A nanobody against a LexA family protein

The nanobody covers a surface of a Succinivibrio LexA family protein that is built from strands and loops. An exposed strand edge offers backbone hydrogen bonds, and around it lies a mixture of nonpolar and charged side chains.

Target sequence: MSLFLLSESTEIELIQGPLNEQDLNLFLSVKSPYTYMFRMKSDEMNDYGIFCNDIIVCRRDLAVEDGDIIIMAVNGKFLLRKFIDGREPYLLSDDRKIELAGKDIELFGVVAGIIRKGNRTINFKKKSKSK

Starting nanobody sequence: QVQLVESGGGVVQTGDSLMLSCTVSGHTSSIYLMGWFRQTPRKQREFVAAISWKSGIKIYGNSVKGRFTVSRDNAKNMVYLRMNSLKPEDTAVYFCAVRLGRTLGSVPEEYYDYWGQGTQVTVSS

Backbone model:
Amino acid sequence: MSLFLLSESTEIELIQGPLNEQDLNLFLSVKSPYTYMFRMKSDEMNDYGIFCNDIIVCRRDLAVEDGDIIIMAVNGKFLLRKFIDGREPYLLSDDRKIELAGKDIELFGVVAGIIRKGNRTINFKKKSKSK
Amino acid sequence: QVQLVESGGGVVQTGDSLMLSCTVSGHTSSIYLMGWFRQTPRKQREFVAAISWKSGIKIYGNSVKGRFTVSRDNAKNMVYLRMNSLKPEDTAVYFCAVRLGRTLGSVPEEYYDYWGQGTQVTVSS
């Protein structure tokens, strides 16, 4: 029985073994001059799979497309929102729709990756105060 | 074909304000993004600011954030760069650029399809 046949489950797939020299920094474009990293500080994007303390990989060299998660700057603060394109584009967070018309919106870049540690000592606690 | 003409450059002093304009002519219905870049001798062009033609979403380079403002007037086919609190390091040739197509928001200069000839801004100390 081949190990590769066992790894073809629909649950998870083996993509790299322990002796592989894959460079995760290259995969995530971490060393590009256009790449920035942020730490998520709120729970406003949980519906989109982004949680407090996630590391957000943002690229300023990517064009924004419909459905992208973007980083915007508002009054000196960085925020994450989902961009919905169309005749009248808008932004989404958990349970909120934000229309762009008549607003001064600054785009910083496009979220290209999310990094979250699987860690027994850094489990999500109940988040009670940022909401 | 799209043609771009910058204006408004000049010599100013540290702390002054200046507004650059870019007039766009030709086939403007395909414009998605209008940007400003600047060039000093011996350096690559630096992204300054851009604005989405349809949505008005703005993008700023890190070195000018909080001091420069980009805006547009679609009826006049113009884009503007208001530069406040100018410093000697803002001295450069400023170029207007446009991106055609359907892509919103990008900083690298290779995404822009047409360029103006540039206007000189000199900030004396």

All structures and binding outcomes here come from computation, with no measurement behind them. Residues are numbered sequentially along each chain, not by an antibody scheme, and every mutation is in the binder.

At the start, the binder's CDR2 loop pairs with the target strand at I105 and L107. Its CDR3 loop lies across target Y34 and the stretch from R60 to V64, while its framework reaches target Y36, R60 and E106. Each trial is made on the best design so far and compared with it.

1. R99H is predicted to be neutral. Neither arginine nor histidine at this CDR3 position keeps a steady contact with the target. Nearby, binder Y111 gains packing against target A63, while hydrogen bonds to the backbone of target D61 and V64 are lost. The starting design is retained.

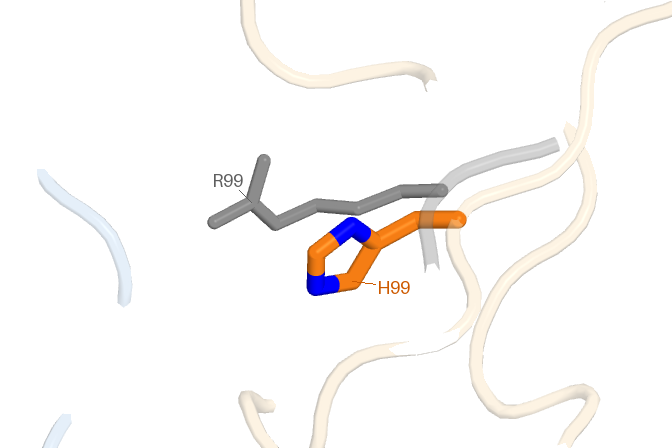
R99H, with no target residue near enough to draw; close-ups show the old side chain in gray, the new in orange and target residues in blue. Throughout, dashed lines are the polar contacts of just the one model drawn; a bond that most other predictions lack is treated as absent in the text.

2. S55L+L104G+S106A is predicted to be beneficial and becomes the best design so far. In CDR2, L55 rests against target P89, which serine only grazed. In CDR3, G104 gives up leucine's packing with target V64 and F83 and its backbone hydrogen bond to V64, while position 106 stays peripheral. Among other shifts, binder R102 and G105 form hydrogen bonds to the backbone of target V64 and D61, respectively. Added nonpolar contact or a resettled loop could explain the gain, but the mutations cannot be credited separately here.

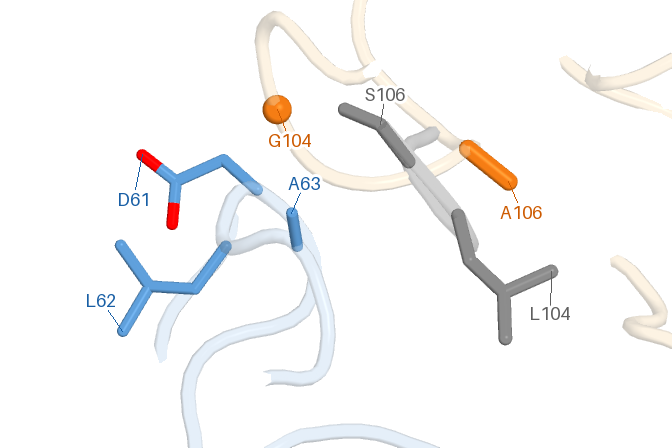
L104G and S106A beside target D61, L62 and A63, with the old binder laid onto the new pose.

3. Y111F is predicted to be tolerated, with no gain, and is not carried forward. Both rings lie against target D61, which suggests that the tyrosine hydroxyl adds little at this CDR3 position.

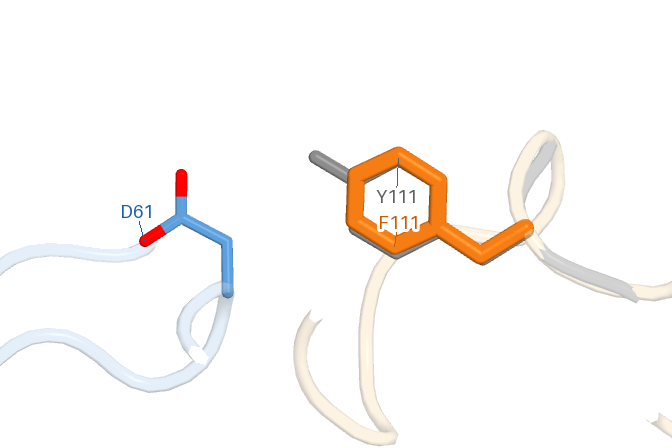
Y111F beside target D61.

4. The CDR2 mutation I57W is predicted to be advantageous and is kept. Isoleucine at this stage packs only against target I105, whereas tryptophan also reaches V64, I70, F83, L100 and L107. These target residues form a hydrophobic patch, and the broad indole ring probably buries surface that the smaller side chain leaves uncovered.

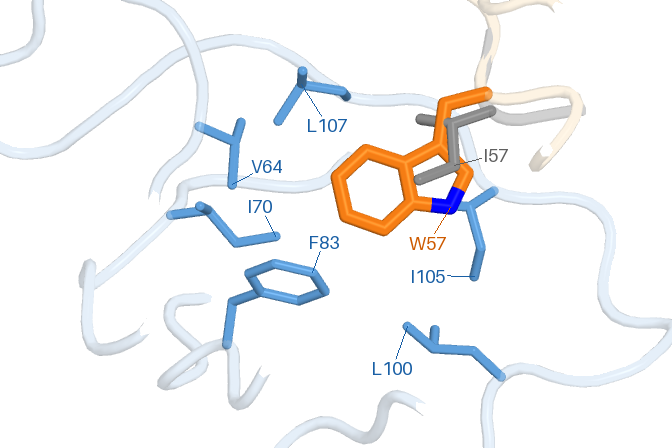
I57W among target V64, I70, F83, L100, I105 and L107.

5. V107E, in CDR3, is predicted to be strongly deleterious. Glutamate preserves valine's contacts with target Y34 and R60 and adds a salt bridge to R60, so the contacts alone do not explain the loss. Stripping water from a carboxylate in this packed position may cost more than the ion pair returns. Valine stays.

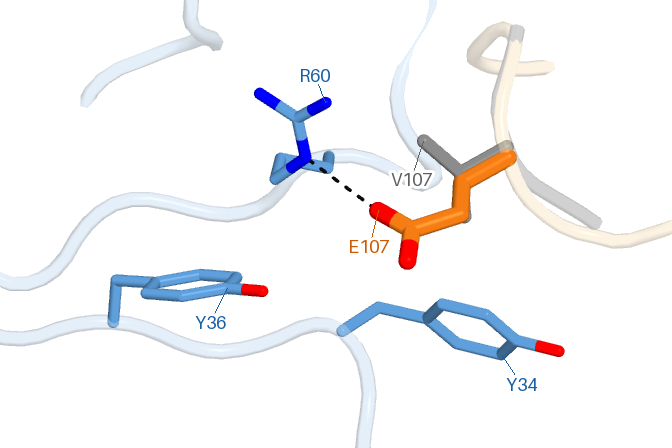
V107E with target Y34, Y36 and R60.

6. G56S+G104I+E110I is predicted to be severely damaging and is dropped. In CDR2, S56 replaces a glancing contact with hydrogen bonds to the backbone of target K103 and I105. In CDR3, I104 packs against target V64 and bonds to its backbone, while I110 loses glutamate's faint contact with target Y34. Binder W57, however, parts from target V64, and binder G105 loses its hydrogen bond to target D61. The new contacts may displace more useful ones, though no single mutation can be blamed.

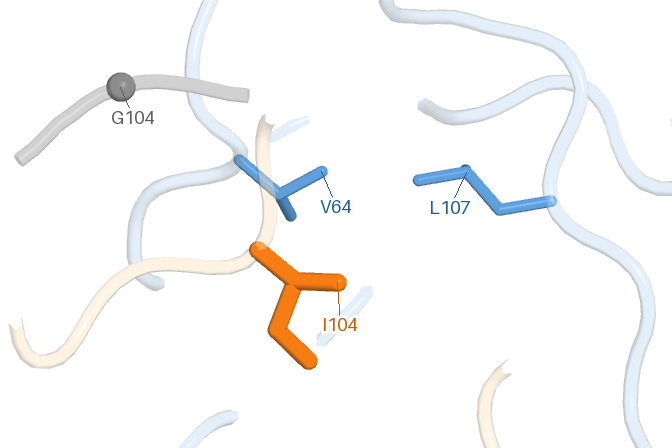
G104I near target V64 and L107, with the old binder laid onto the new pose.

7. Y111F, now in the design carrying W57, is again predicted to be neutral. Phenylalanine matches tyrosine's contact with target D61, so the ring still appears sufficient. The best design so far keeps tyrosine.

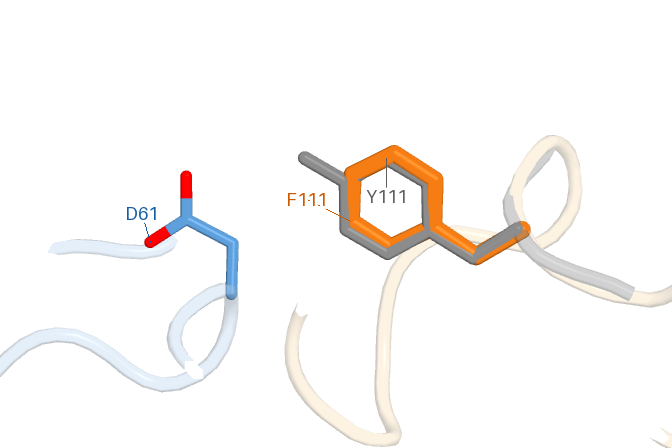
Y111F and the neighbouring target residue D61.

8. Together, Y32L+L55S+G56R are predicted to be deleterious and are set aside. In CDR1, L32 loses tyrosine's light contact with target A63. In CDR2, S55 releases target P89, while R56 takes up that contact and bonds to the backbone of target I105. Binder I59 gains contact with target R60, but binder W57 loses target I70, F83 and L100. Poorer coverage of the hydrophobic patch is a plausible cause, although the mutation responsible is unknown.

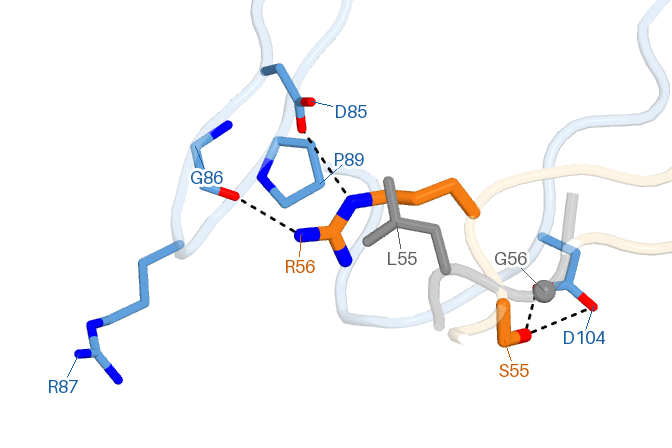
G56R and L55S near target D85, G86, R87, P89 and D104, with the old binder laid onto the new pose.

9. G105Q is predicted to be strongly damaging, and glycine is retained. This CDR3 glycine makes a backbone hydrogen bond with target D61. The variant cannot be placed reliably on the target, so its contacts are unknown. One inference is that so close a backbone approach leaves little room for a side chain.

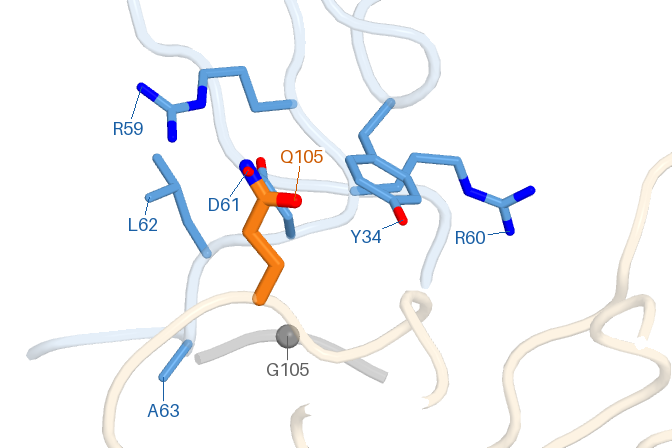
G105Q near target Y34 and R59 to A63, with the variant laid onto the earlier design's pose.

10. G104R is predicted to be deleterious and is not kept. Like glycine, arginine only brushes target D61, L62 and A63. The contacts offer no explanation, but CDR3 may benefit from backbone conformations that glycine adopts more easily.

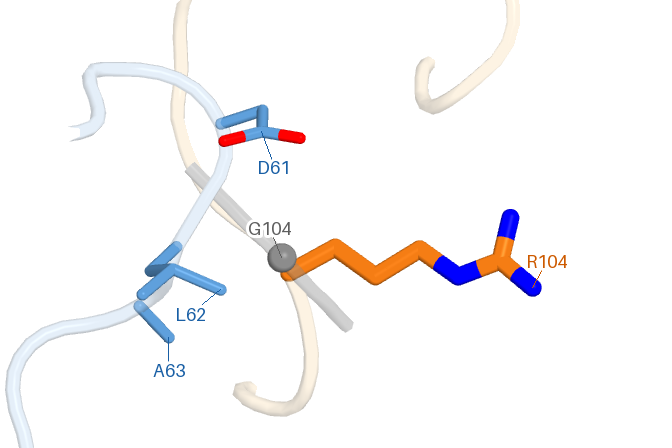
G104R beside target D61, L62 and A63.

11. At the same position, G104M is predicted to be damaging. Methionine makes the same marginal contacts with target D61, L62 and A63. Since both a charged and a nonpolar replacement fall short, size or backbone freedom probably matters more than polarity. Glycine remains.

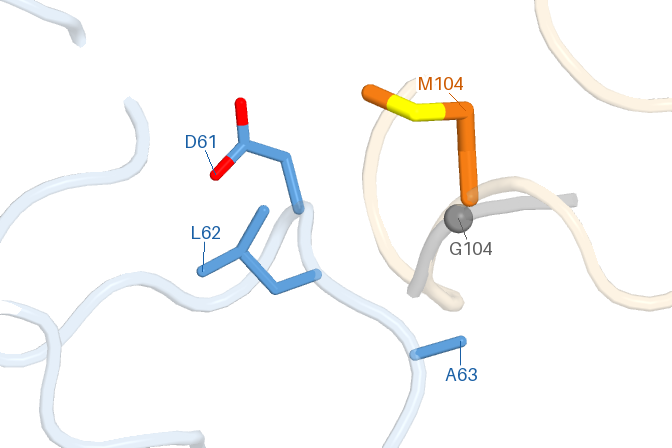
G104M beside target D61, L62 and A63.

12. K54R is predicted to be beneficial and joins the best design so far. Lysine at this CDR2 position has no lasting contact with the target, whereas arginine forms a salt bridge with target D85. The charge is unchanged, so the gain probably reflects arginine's longer reach and its flat guanidinium group, which pairs well with a carboxylate.

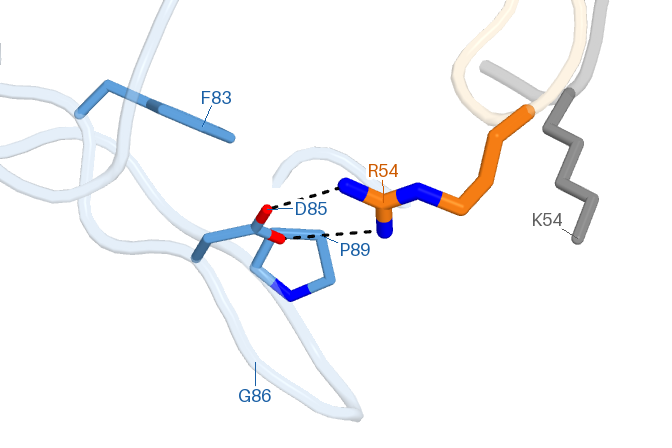
K54R with target F83, D85, G86 and P89.

13. In CDR3, P108R is predicted to be deleterious. Arginine keeps proline's packing against target Y34 and D61 and adds a salt bridge to D61. Among the accompanying shifts, binder Y111 stops packing against target D61, as does binder K58 against target D104. These losses, or the loss of proline's rigidity, may outweigh the ion pair. Proline is retained.

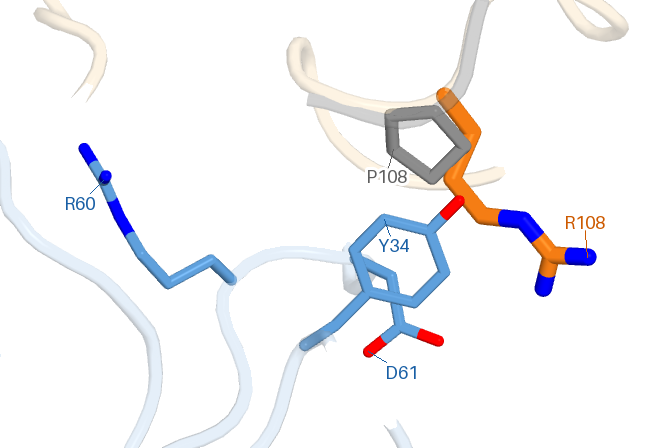
P108R with target Y34, R60 and D61.

14. W57I+G104L+P108L is predicted to be damaging and is discarded. Binder I57 holds target L100 and I105 but no longer reaches V64, I70, F83 or L107. Binder L104 gains packing and a backbone hydrogen bond with target V64, as binder R102 loses its own bond to that residue. Leucine at 108 keeps proline's partners. The result fits the separate trials favoring W57 and G104, and leaves the effect of P108L unresolved.

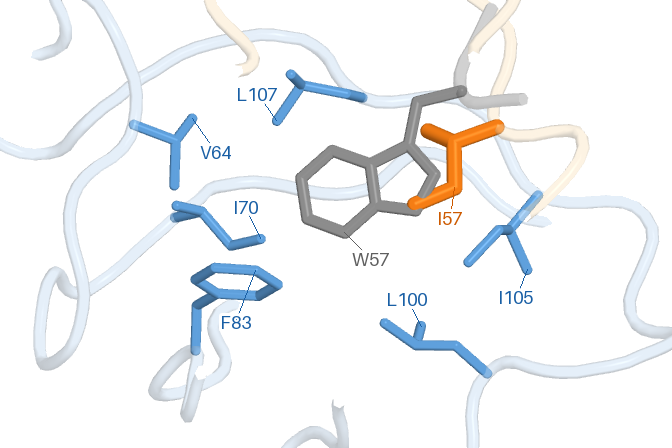
W57I among target V64, I70, F83, L100, I105 and L107.

15. The CDR3 combination G104P+G105L+E110L is predicted to be strongly deleterious and is not carried forward. Neither P104 nor L110 steadily engages the target. Binder L105 merely grazes target L62, and glycine's hydrogen bond to target D61 is gone. Binder R102 also loses its hydrogen bond to target V64 and a salt bridge to target E65. Replacing both glycines may distort the loop, though the individual effects are not separated.

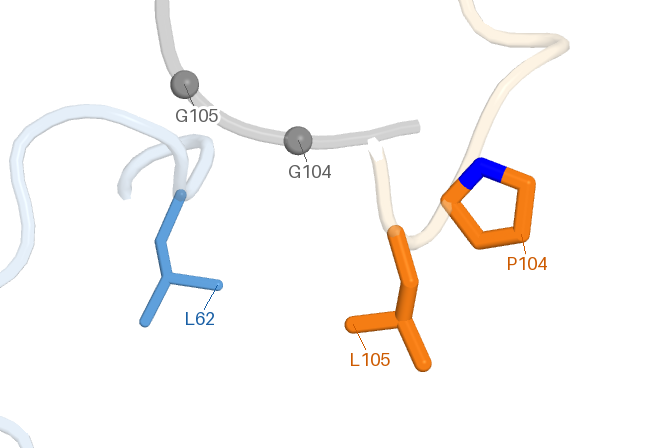
G105L and G104P near target L62, with the old binder laid onto the new pose.

16. K58N is predicted to be severely damaging. Asparagine maintains the CDR2 backbone pairing with target I105 and L107 but loses lysine's packing and salt bridge with target D104. Binder L55 also comes away from target P89. Strand pairing alone thus seems insufficient without the long, positive side chain, and lysine stays.

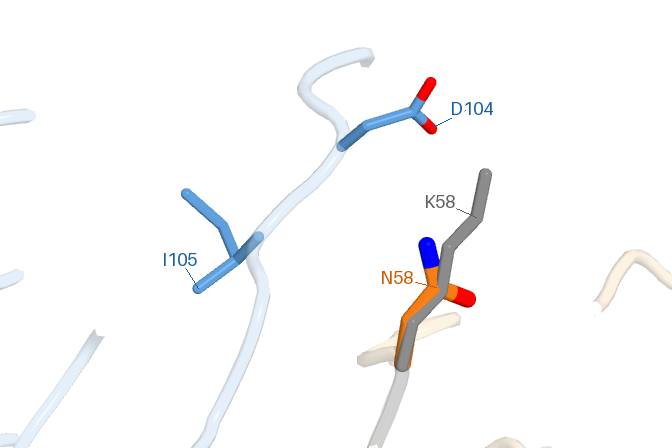
K58N beside target D104 and I105.

17. L55T is predicted to be strongly deleterious, so leucine is kept. In the best design so far it lies against target F83 and P89, whereas threonine scarcely reaches P89. The salt bridge between binder R102 and target E65 is also lost. Threonine is probably too short and polar to cover this nonpolar surface.

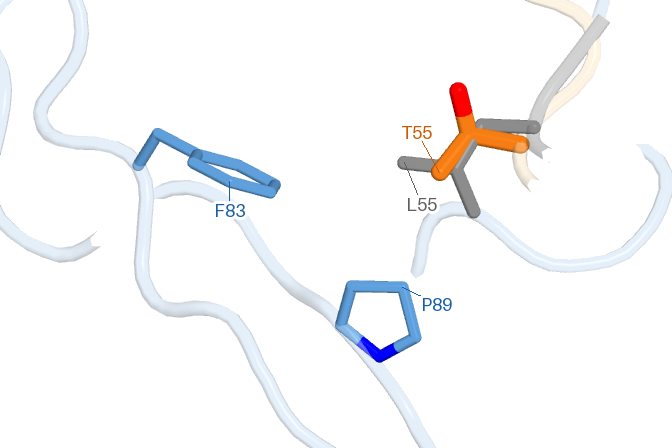
L55T beside target F83 and P89.

The best design overall is that of trial 12, which carries K54R+S55L+I57W+L104G+S106A. It is predicted to be a large improvement on the starting nanobody, and its interface is modelled with confidence.

Final nanobody sequence: QVQLVESGGGVVQTGDSLMLSCTVSGHTSSIYLMGWFRQTPRKQREFVAAISWRLGWKIYGNSVKGRFTVSRDNAKNMVYLRMNSLKPEDTAVYFCAVRLGRTGGAVPEEYYDYWGQGTQVTVSS

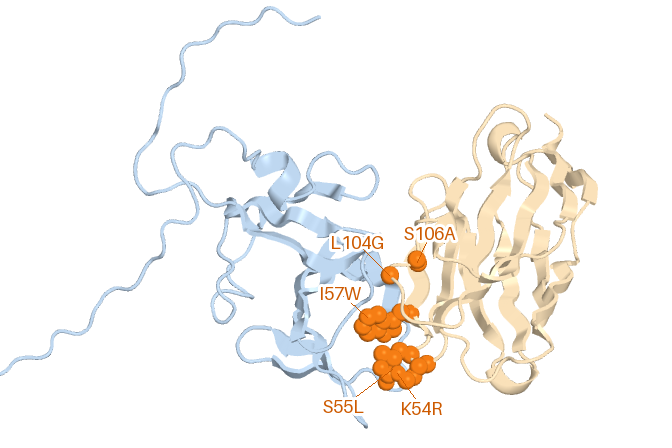
The final complex, with the target in pale blue, the binder in pale orange and side chains that differ from the start as orange spheres.

Against this target, the predictions favor a CDR2 that pairs with the strand at target I105 and L107 and covers the adjoining hydrophobic patch. That calls for a large aromatic side chain at binder position 57 and a nonpolar one with leucine's reach at 55. Long, positive side chains flank them, with binder R54 meeting target D85 and binder K58 meeting target D104. Framework residues Y60, N62 and K65 also contact the target, but no trial varies them.

In CDR3, the predictions favor glycines at 104 and 105, in a loop that hydrogen-bonds to the backbone of target D61 and V64. Compact, nonpolar residues at binder 107 and 108 suit the surface around target Y34, and either tyrosine or phenylalanine serves at binder 111. The changes to avoid are shorter side chains at binder 55, 57 or 58, bulk in place of those glycines, and glutamate at 107 or arginine at 108, each of which is predicted to be damaging despite forming a salt bridge.